Side-chain variants of a nanobody against a molluscan NTF2-related export protein

Target, an NTF2-related export protein from Mollusca: MPPTEDLAAKIDQASEAGEQFAKLYYETFDKKRHMLNKLYLDSATMVWNGNGVSGLESIQKYLEGLPVTEHRMESLDCQPISDKVSGGQFSIIVKTYGTVKYQNRKAKTFHQNFMLTSQNNVWKVVSDSFRFQD

Starting binder, a nanobody (VHH): QLQLVETGGGLVKPGGSLRLSCVVSGFNFRRQALAWVRQAPGKELEWVSSINVYVGNTYYEDSVKGRFTISTDNAKNTLYLQMSSLKPEDTAVYYCARIEQFFGDILYWGQGTQVTVSS

The two are predicted to dock like this:
């Protein structure tokens, strides 16, 4: 099989997995936040609006401490990470842009970047970076 | 309707080989993460091997690594498990399953196929 066919398959899979992940992630965040920890690796890291958090337990505590949210994802970009960079694991970058309301306050614009890796055919967040866009 | 149908089990002597098959319908086969799981008498369900059908990445439980090979025939919507160097410990009912890709739930609902490894 030529390398371009393998790359095309990975690009298509990255787009499909990224879109499904983002929809599930924000739905889980808004409605089933106690389940968010299941989407992260134990060793995952997060930077939330400049605040660094490391490890699954700390990430879950941080996110559950945030007010009630309503996310609306407006756009999404996904791409695979080169096997040479990922050490042979299938990994993808998912970038989201949208708005979030906290406890019925005015919506704020945000962008968020996830690195996901496939572990035994299950996608897990390796790193997570969230920032308000003014 | 969603269907997973397993075949290919049987009685085999230690050191022997078998090939299990699972015909998948009612899903978009190429977009699935699929698995073989097994349950030995009196034991809990055990994950054996899995494959991302679209990109071809495969994974194996440690005790079967090097002896079992998971594969697909996309034209026939069929998942395979080629089992070699079989041991009595491999005796179990084998099920074909779908893996939910984010929470990791293993979804199976066929009757399975019995593999018995005995002298």

The site comprises a helical surface of the target, including Ala9 to Leu24 and Met35 to Leu39, the loop residue Phe90, and a loop and strand running from Asn120 to Lys124. Numbering is sequential along each chain and follows no antibody scheme. All structures and binding changes are computational predictions, not experimental observations. Each variant is made from the baseline, the best design so far, and compared with it.

The first variant has aspartate in place of Arg31, a CDR1 residue that lies against target Glu16 and forms a salt bridge with it. The predicted effect on binding is about neutral, and the baseline stands. Asp31 puts a negative charge near Glu16, while binder Gln101 gains a hydrogen bond to target Gln20 that may offset the cost.

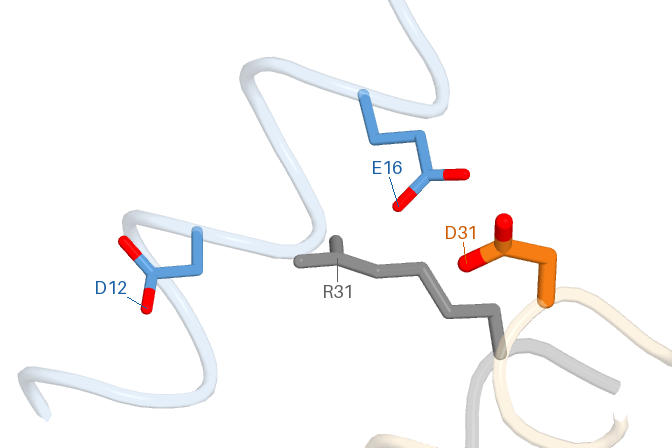
Aspartate (orange) in place of Arg31 (gray), with target Asp12 and Glu16 in blue. The close-ups each come from a single predicted structure, whose polar contacts are dashed; only those that persist from model to model count as bonds in the text.

The binder is altered by asparagine in place of Gln101, which in CDR3 rests on target Trp123 and shares a backbone-to-backbone hydrogen bond with it. Its modelled grip is thereby loosened, so Gln101 stays. No reliable pose emerges, leaving the cost of the shorter side chain unexplained.

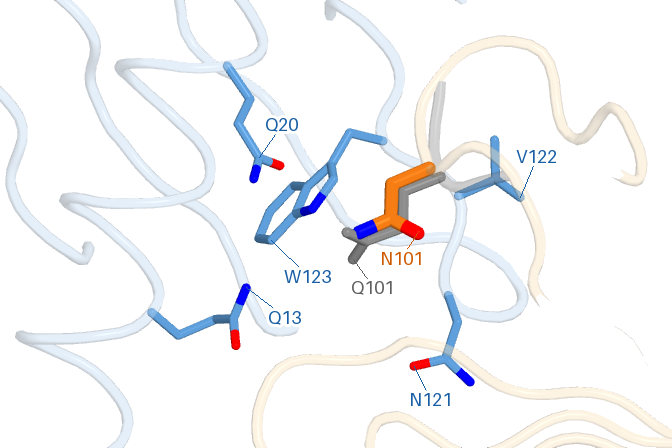
Asparagine in place of Gln101, with target Gln20, Val122 and Trp123.

With valine in place of Ile51, a CDR2 residue whose backbone hydrogen-bonds to target Asn121, the binder is expected to bind much as before. The bond persists, probably because it depends little on the side chain. The swap is not kept.

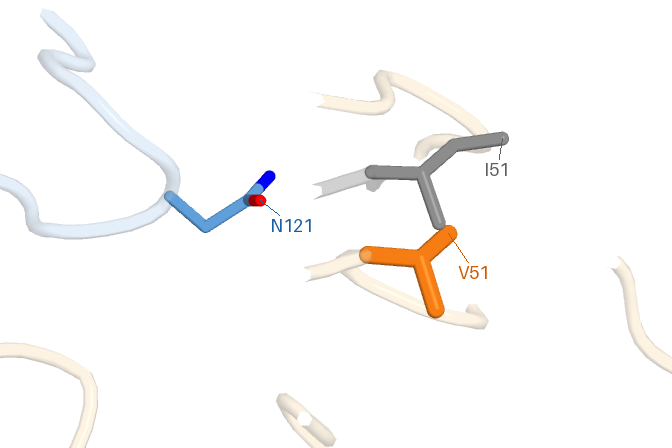
Valine in place of Ile51, with target Asn121.

The next variant has leucine in place of Ala33, a CDR1 residue that only grazes target Asn121. The computed effect, judged against the baseline, is an improvement. Leu33 settles against Asn121, suggesting that it fills space alanine leaves empty, and binder Gln101 gains a hydrogen bond to target Gln20. This variant becomes the baseline.

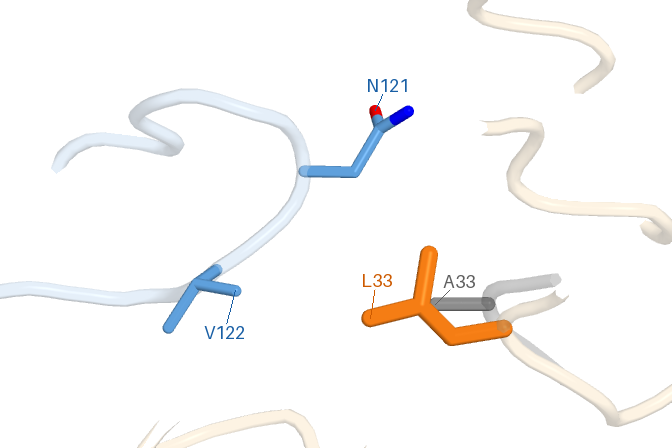
Leucine in place of Ala33, with target Asn121 and Val122.

CDR3 is altered by tryptophan in place of Ile99, which makes only glancing contact with target Val122. The predicted grip is greatly loosened, and Ile99 is retained. The binder cannot be placed with confidence, so the cause is uncertain, although the bulky indole may lack room.

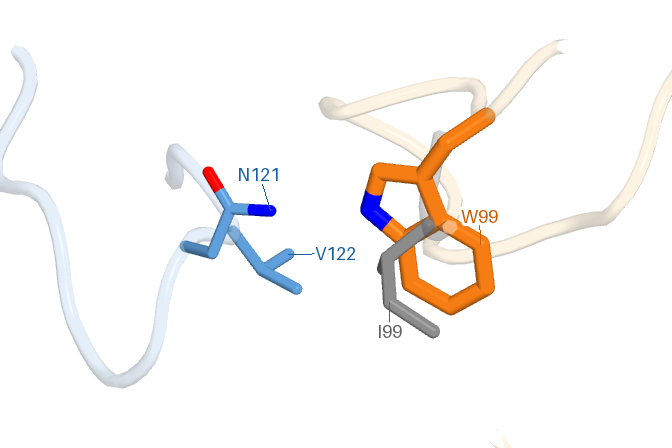
Tryptophan in place of Ile99, with target Asn121 and Val122.

With isoleucine in place of Asn57, a CDR2 residue that just reaches target Phe90 and Asn121, the binder is predicted to bind more avidly. Ile57 packs against Phe90, and binder Val55 adds contact with target Ala9. A hydrocarbon side chain probably suits the aromatic ring better than an amide does. The swap is carried forward.

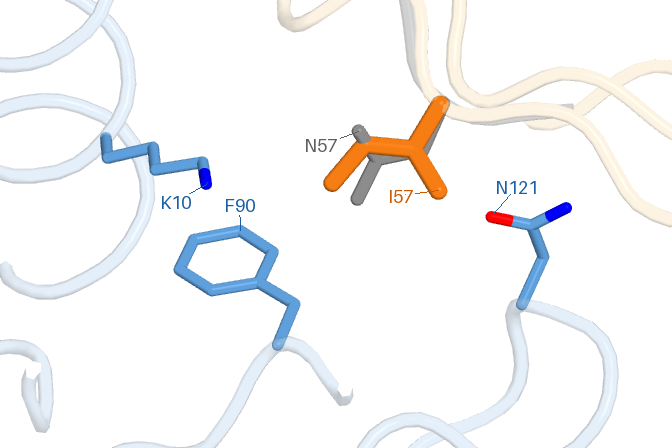
Isoleucine in place of Asn57, with target Lys10, Phe90 and Asn121.

One variant combines lysine in place of Arg31 with serine in place of Tyr59. In the baseline, Arg31 forms salt bridges with target Asp12 and Glu16, and Tyr59 of CDR2 leans on target Asn120. The predicted effect is an improvement, and both swaps are kept. Lys31 lies along Glu16 and pairs with its charge, while Ser59 keeps the Asn120 contact and adds a hydrogen bond. Binder Trp47 also gains contact with Asn120, binder Ser50 bonds to that residue's backbone, and binder Phe103 meets target Met35. The small serine may let the target loop sit closer, but neither swap can be credited alone.

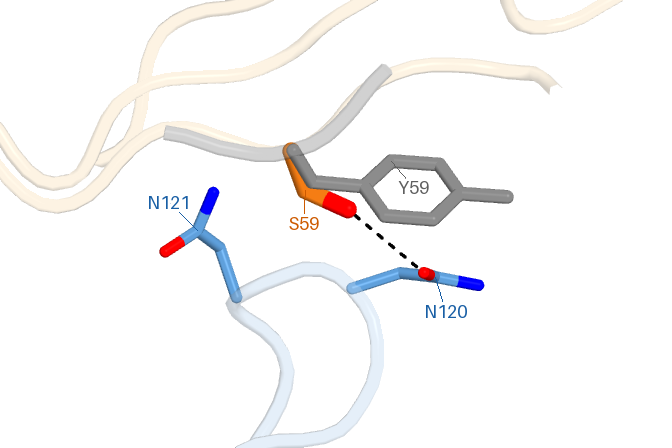
Serine in place of Tyr59, with target Asn120 and Asn121.

The binder is then altered by valine in place of Lys31, the salt-bridge partner of target Glu16. Its computed grip is much weakened, so Lys31 stays. Val31 makes no lasting contact. Binder Tyr54 shifts onto Glu16, losing its contact with target Ala9 and its hydrogen bond to Asp12, and binder Val55 leaves target Phe90. Since aspartate is tolerated here in the starting design, the lost salt bridge is unlikely to be the whole cause; a branched, nonpolar residue may also unsettle the neighbouring loop.

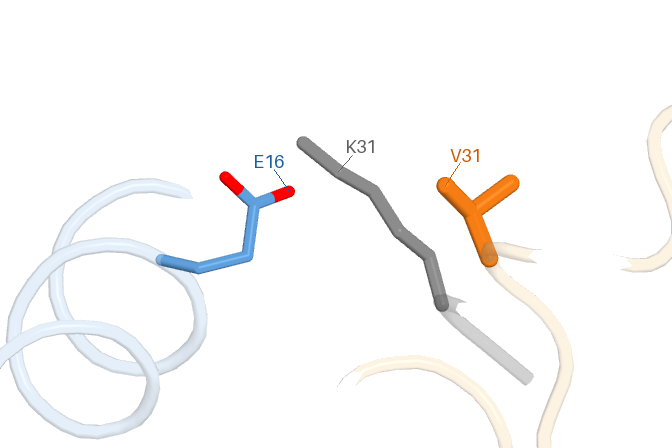
Valine in place of Lys31, with target Glu16.

With histidine in place of Ser50, a CDR2 residue hydrogen-bonded to target Asn121 and the backbone of Asn120, the binder is expected to bind far less avidly. His50 keeps the Asn120 bond and presses on Asn121 without bonding to it. Binder Trp47 loses target Asn120, while binder Tyr54 gains target Gln13. The ring is probably too large for this close polar fit, and Ser50 remains.

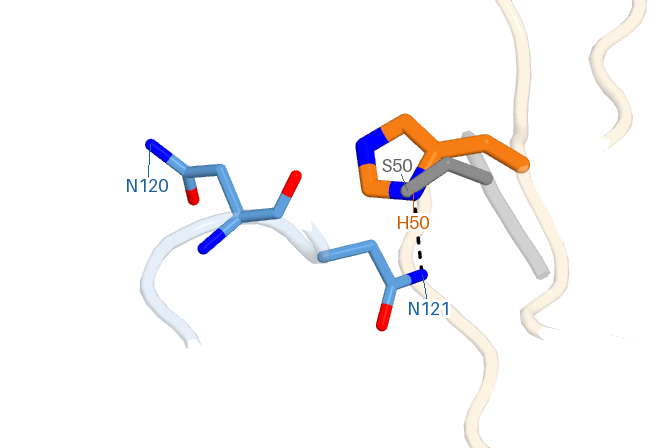
Histidine in place of Ser50, with target Asn120 and Asn121.

Another variant has asparagine in place of Tyr54, a CDR2 residue that covers target Ala9 and Asp12 and hydrogen-bonds to the latter. The modelled effect on binding is a reduction, leaving the baseline unchanged. Asn54 forms hydrogen bonds with target Asp12 and Gln13, which apparently do not make up for the lost packing.

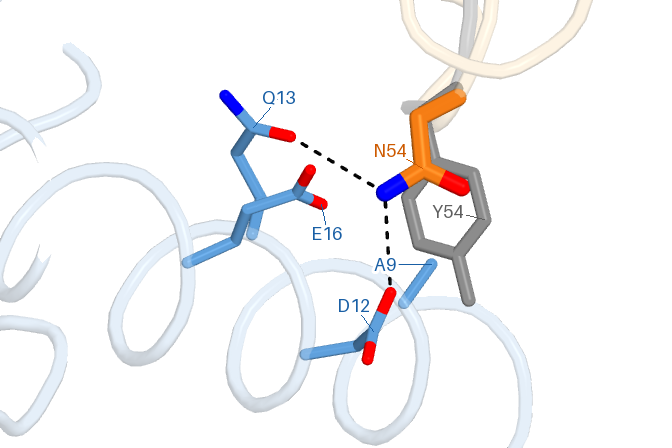
Asparagine in place of Tyr54, with target Ala9, Asp12, Gln13 and Glu16.

CDR3 is altered by tyrosine in place of Phe103, which sits among target Leu24, Met35, Lys38 and Leu39. The predicted grip stays about as it was, and the swap is not adopted. Tyr103 retains these contacts apart from Met35, suggesting that the shared aromatic ring does most of the work.

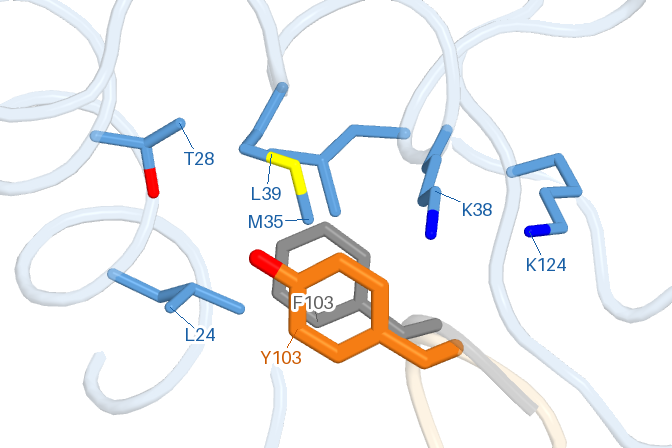
Tyrosine in place of Phe103, with target Leu24, Met35, Lys38 and Leu39.

With methionine in place of Tyr54, which still touches target Ala9 and bonds to Asp12, the binder is predicted to bind more avidly. Met54 lies against target Asp12 and Gln13, and binder Arg30 gains a salt bridge with Asp12. The hydrogen bonds from binder Ser50 to the target Asn120 backbone and from binder Gln101 to target Gln20 are lost. Taken with the asparagine result, this suggests that position 54 benefits more from packing along the helix than from hydrogen bonding. Met54 joins the baseline.

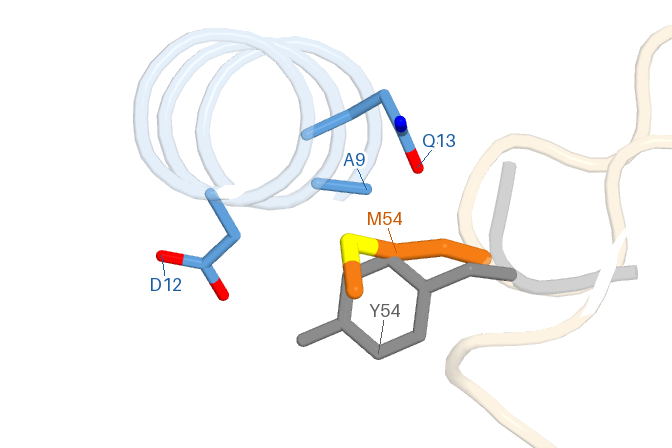
Methionine in place of Tyr54, with target Ala9, Asp12 and Gln13.

The next swap is tryptophan in place of Val55, a CDR2 residue nestled among target Ala9, Lys10, Gln13 and Phe90. The computed effect is a reduction in binding, so Val55 stays. Trp55 lies over target Asp12 and Gln13 and hydrogen-bonds to Glu16. Binder Ser50 and Gln101 recover their lost bonds, but Arg30 and Lys31 lose their salt bridges. The large ring probably cannot fit where valine does and displaces these CDR1 residues from the helix.

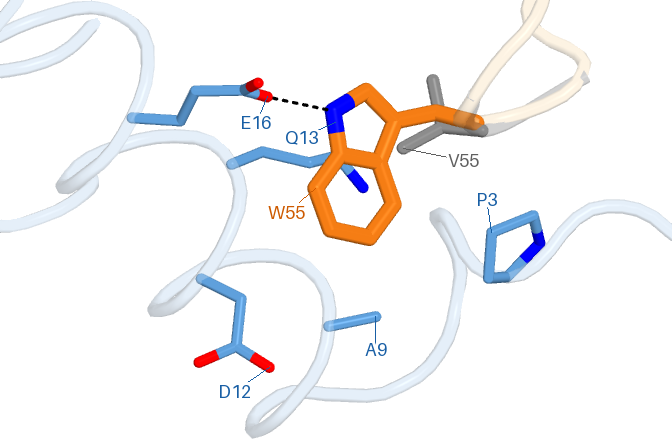
Tryptophan in place of Val55, with the old binder superimposed on the new pose near target Ala9, Asp12, Gln13 and Glu16.

The binder is again altered by tyrosine in place of Phe103, which now contacts target Leu24, Lys38 and Leu39. Its modelled grip is essentially unchanged, and Phe103 is retained. Tyr103 touches the same residues, and binder Gln101 regains its bond to target Gln20. The hydroxyl appears to be tolerated without adding much.

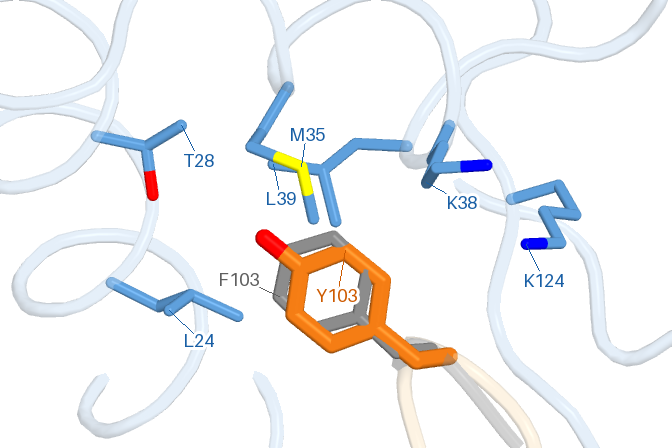
Tyrosine in place of Phe103, with target Leu24, Lys38 and Leu39.

A further variant has asparagine in place of Leu33, which rests on target Asn121, and tyrosine in place of Val55, which touches target Ala9, Lys10, Gln13 and Phe90. With both, the binder is expected to bind less avidly, and neither is kept. Asn33 hydrogen-bonds to the Asn121 backbone, while Tyr55 spreads over target Asp12, Gln13 and Glu16, bonding to Glu16. Binder Ser50, Ile57 and Ser59 gain contacts, but the Arg30 and Lys31 salt bridges disappear. The resemblance to Trp55 points to bulk at position 55, although the swaps cannot be separated.

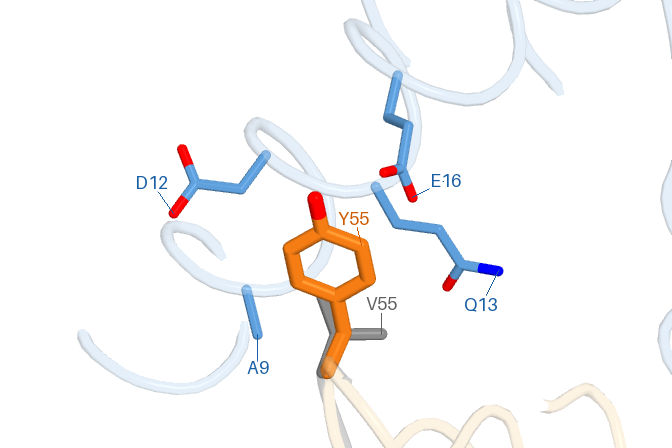
Tyrosine in place of Val55, with the old binder superimposed on the new pose near target Ala9, Asp12, Gln13 and Glu16.

The best design overall carries Lys31, Leu33, Met54, Ile57 and Ser59. It is predicted to bind far better than the start, and its interface is modelled with confidence.

Final binder: QLQLVETGGGLVKPGGSLRLSCVVSGFNFRKQLLAWVRQAPGKELEWVSSINVMVGITSYEDSVKGRFTISTDNAKNTLYLQMSSLKPEDTAVYYCARIEQFFGDILYWGQGTQVTVSS

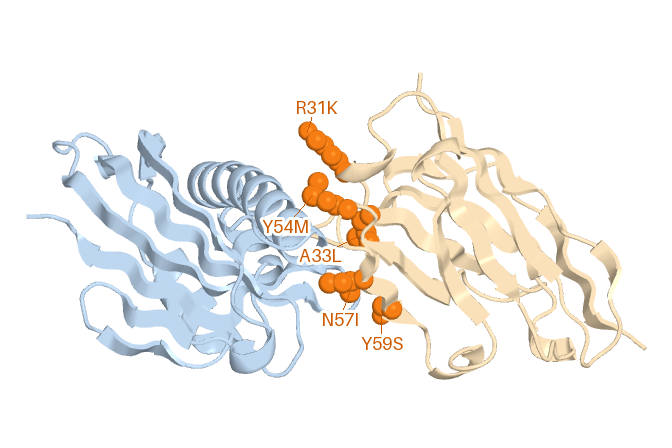
The final complex, with the target pale blue, the binder pale orange and side chains that differ from the start as orange spheres.

Along the target's Ala9 to Glu16 stretch, the predictions favor a flexible nonpolar side chain at binder position 54 and a compact one at 55, with Arg30 and Lys31 pairing with target Asp12 and Glu16. They favor aliphatic residues at 57, against target Phe90, and at 33, against target Asn121. The best design meets the target's Asn120 and Asn121 with small hydrogen-bonding serines at 50 and 59, supported by framework Trp47. In CDR3, Gln101 pairs with target Trp123, and either phenylalanine or tyrosine at 103 covers target Leu24, Lys38 and Leu39. Binder Phe102, never varied, sits among target Ala17, Gln20, Phe21, Leu24 and Trp123. The predictions disfavor bulky rings at binder positions 50, 55 and 99, valine at 31, and asparagine at 54 or 101.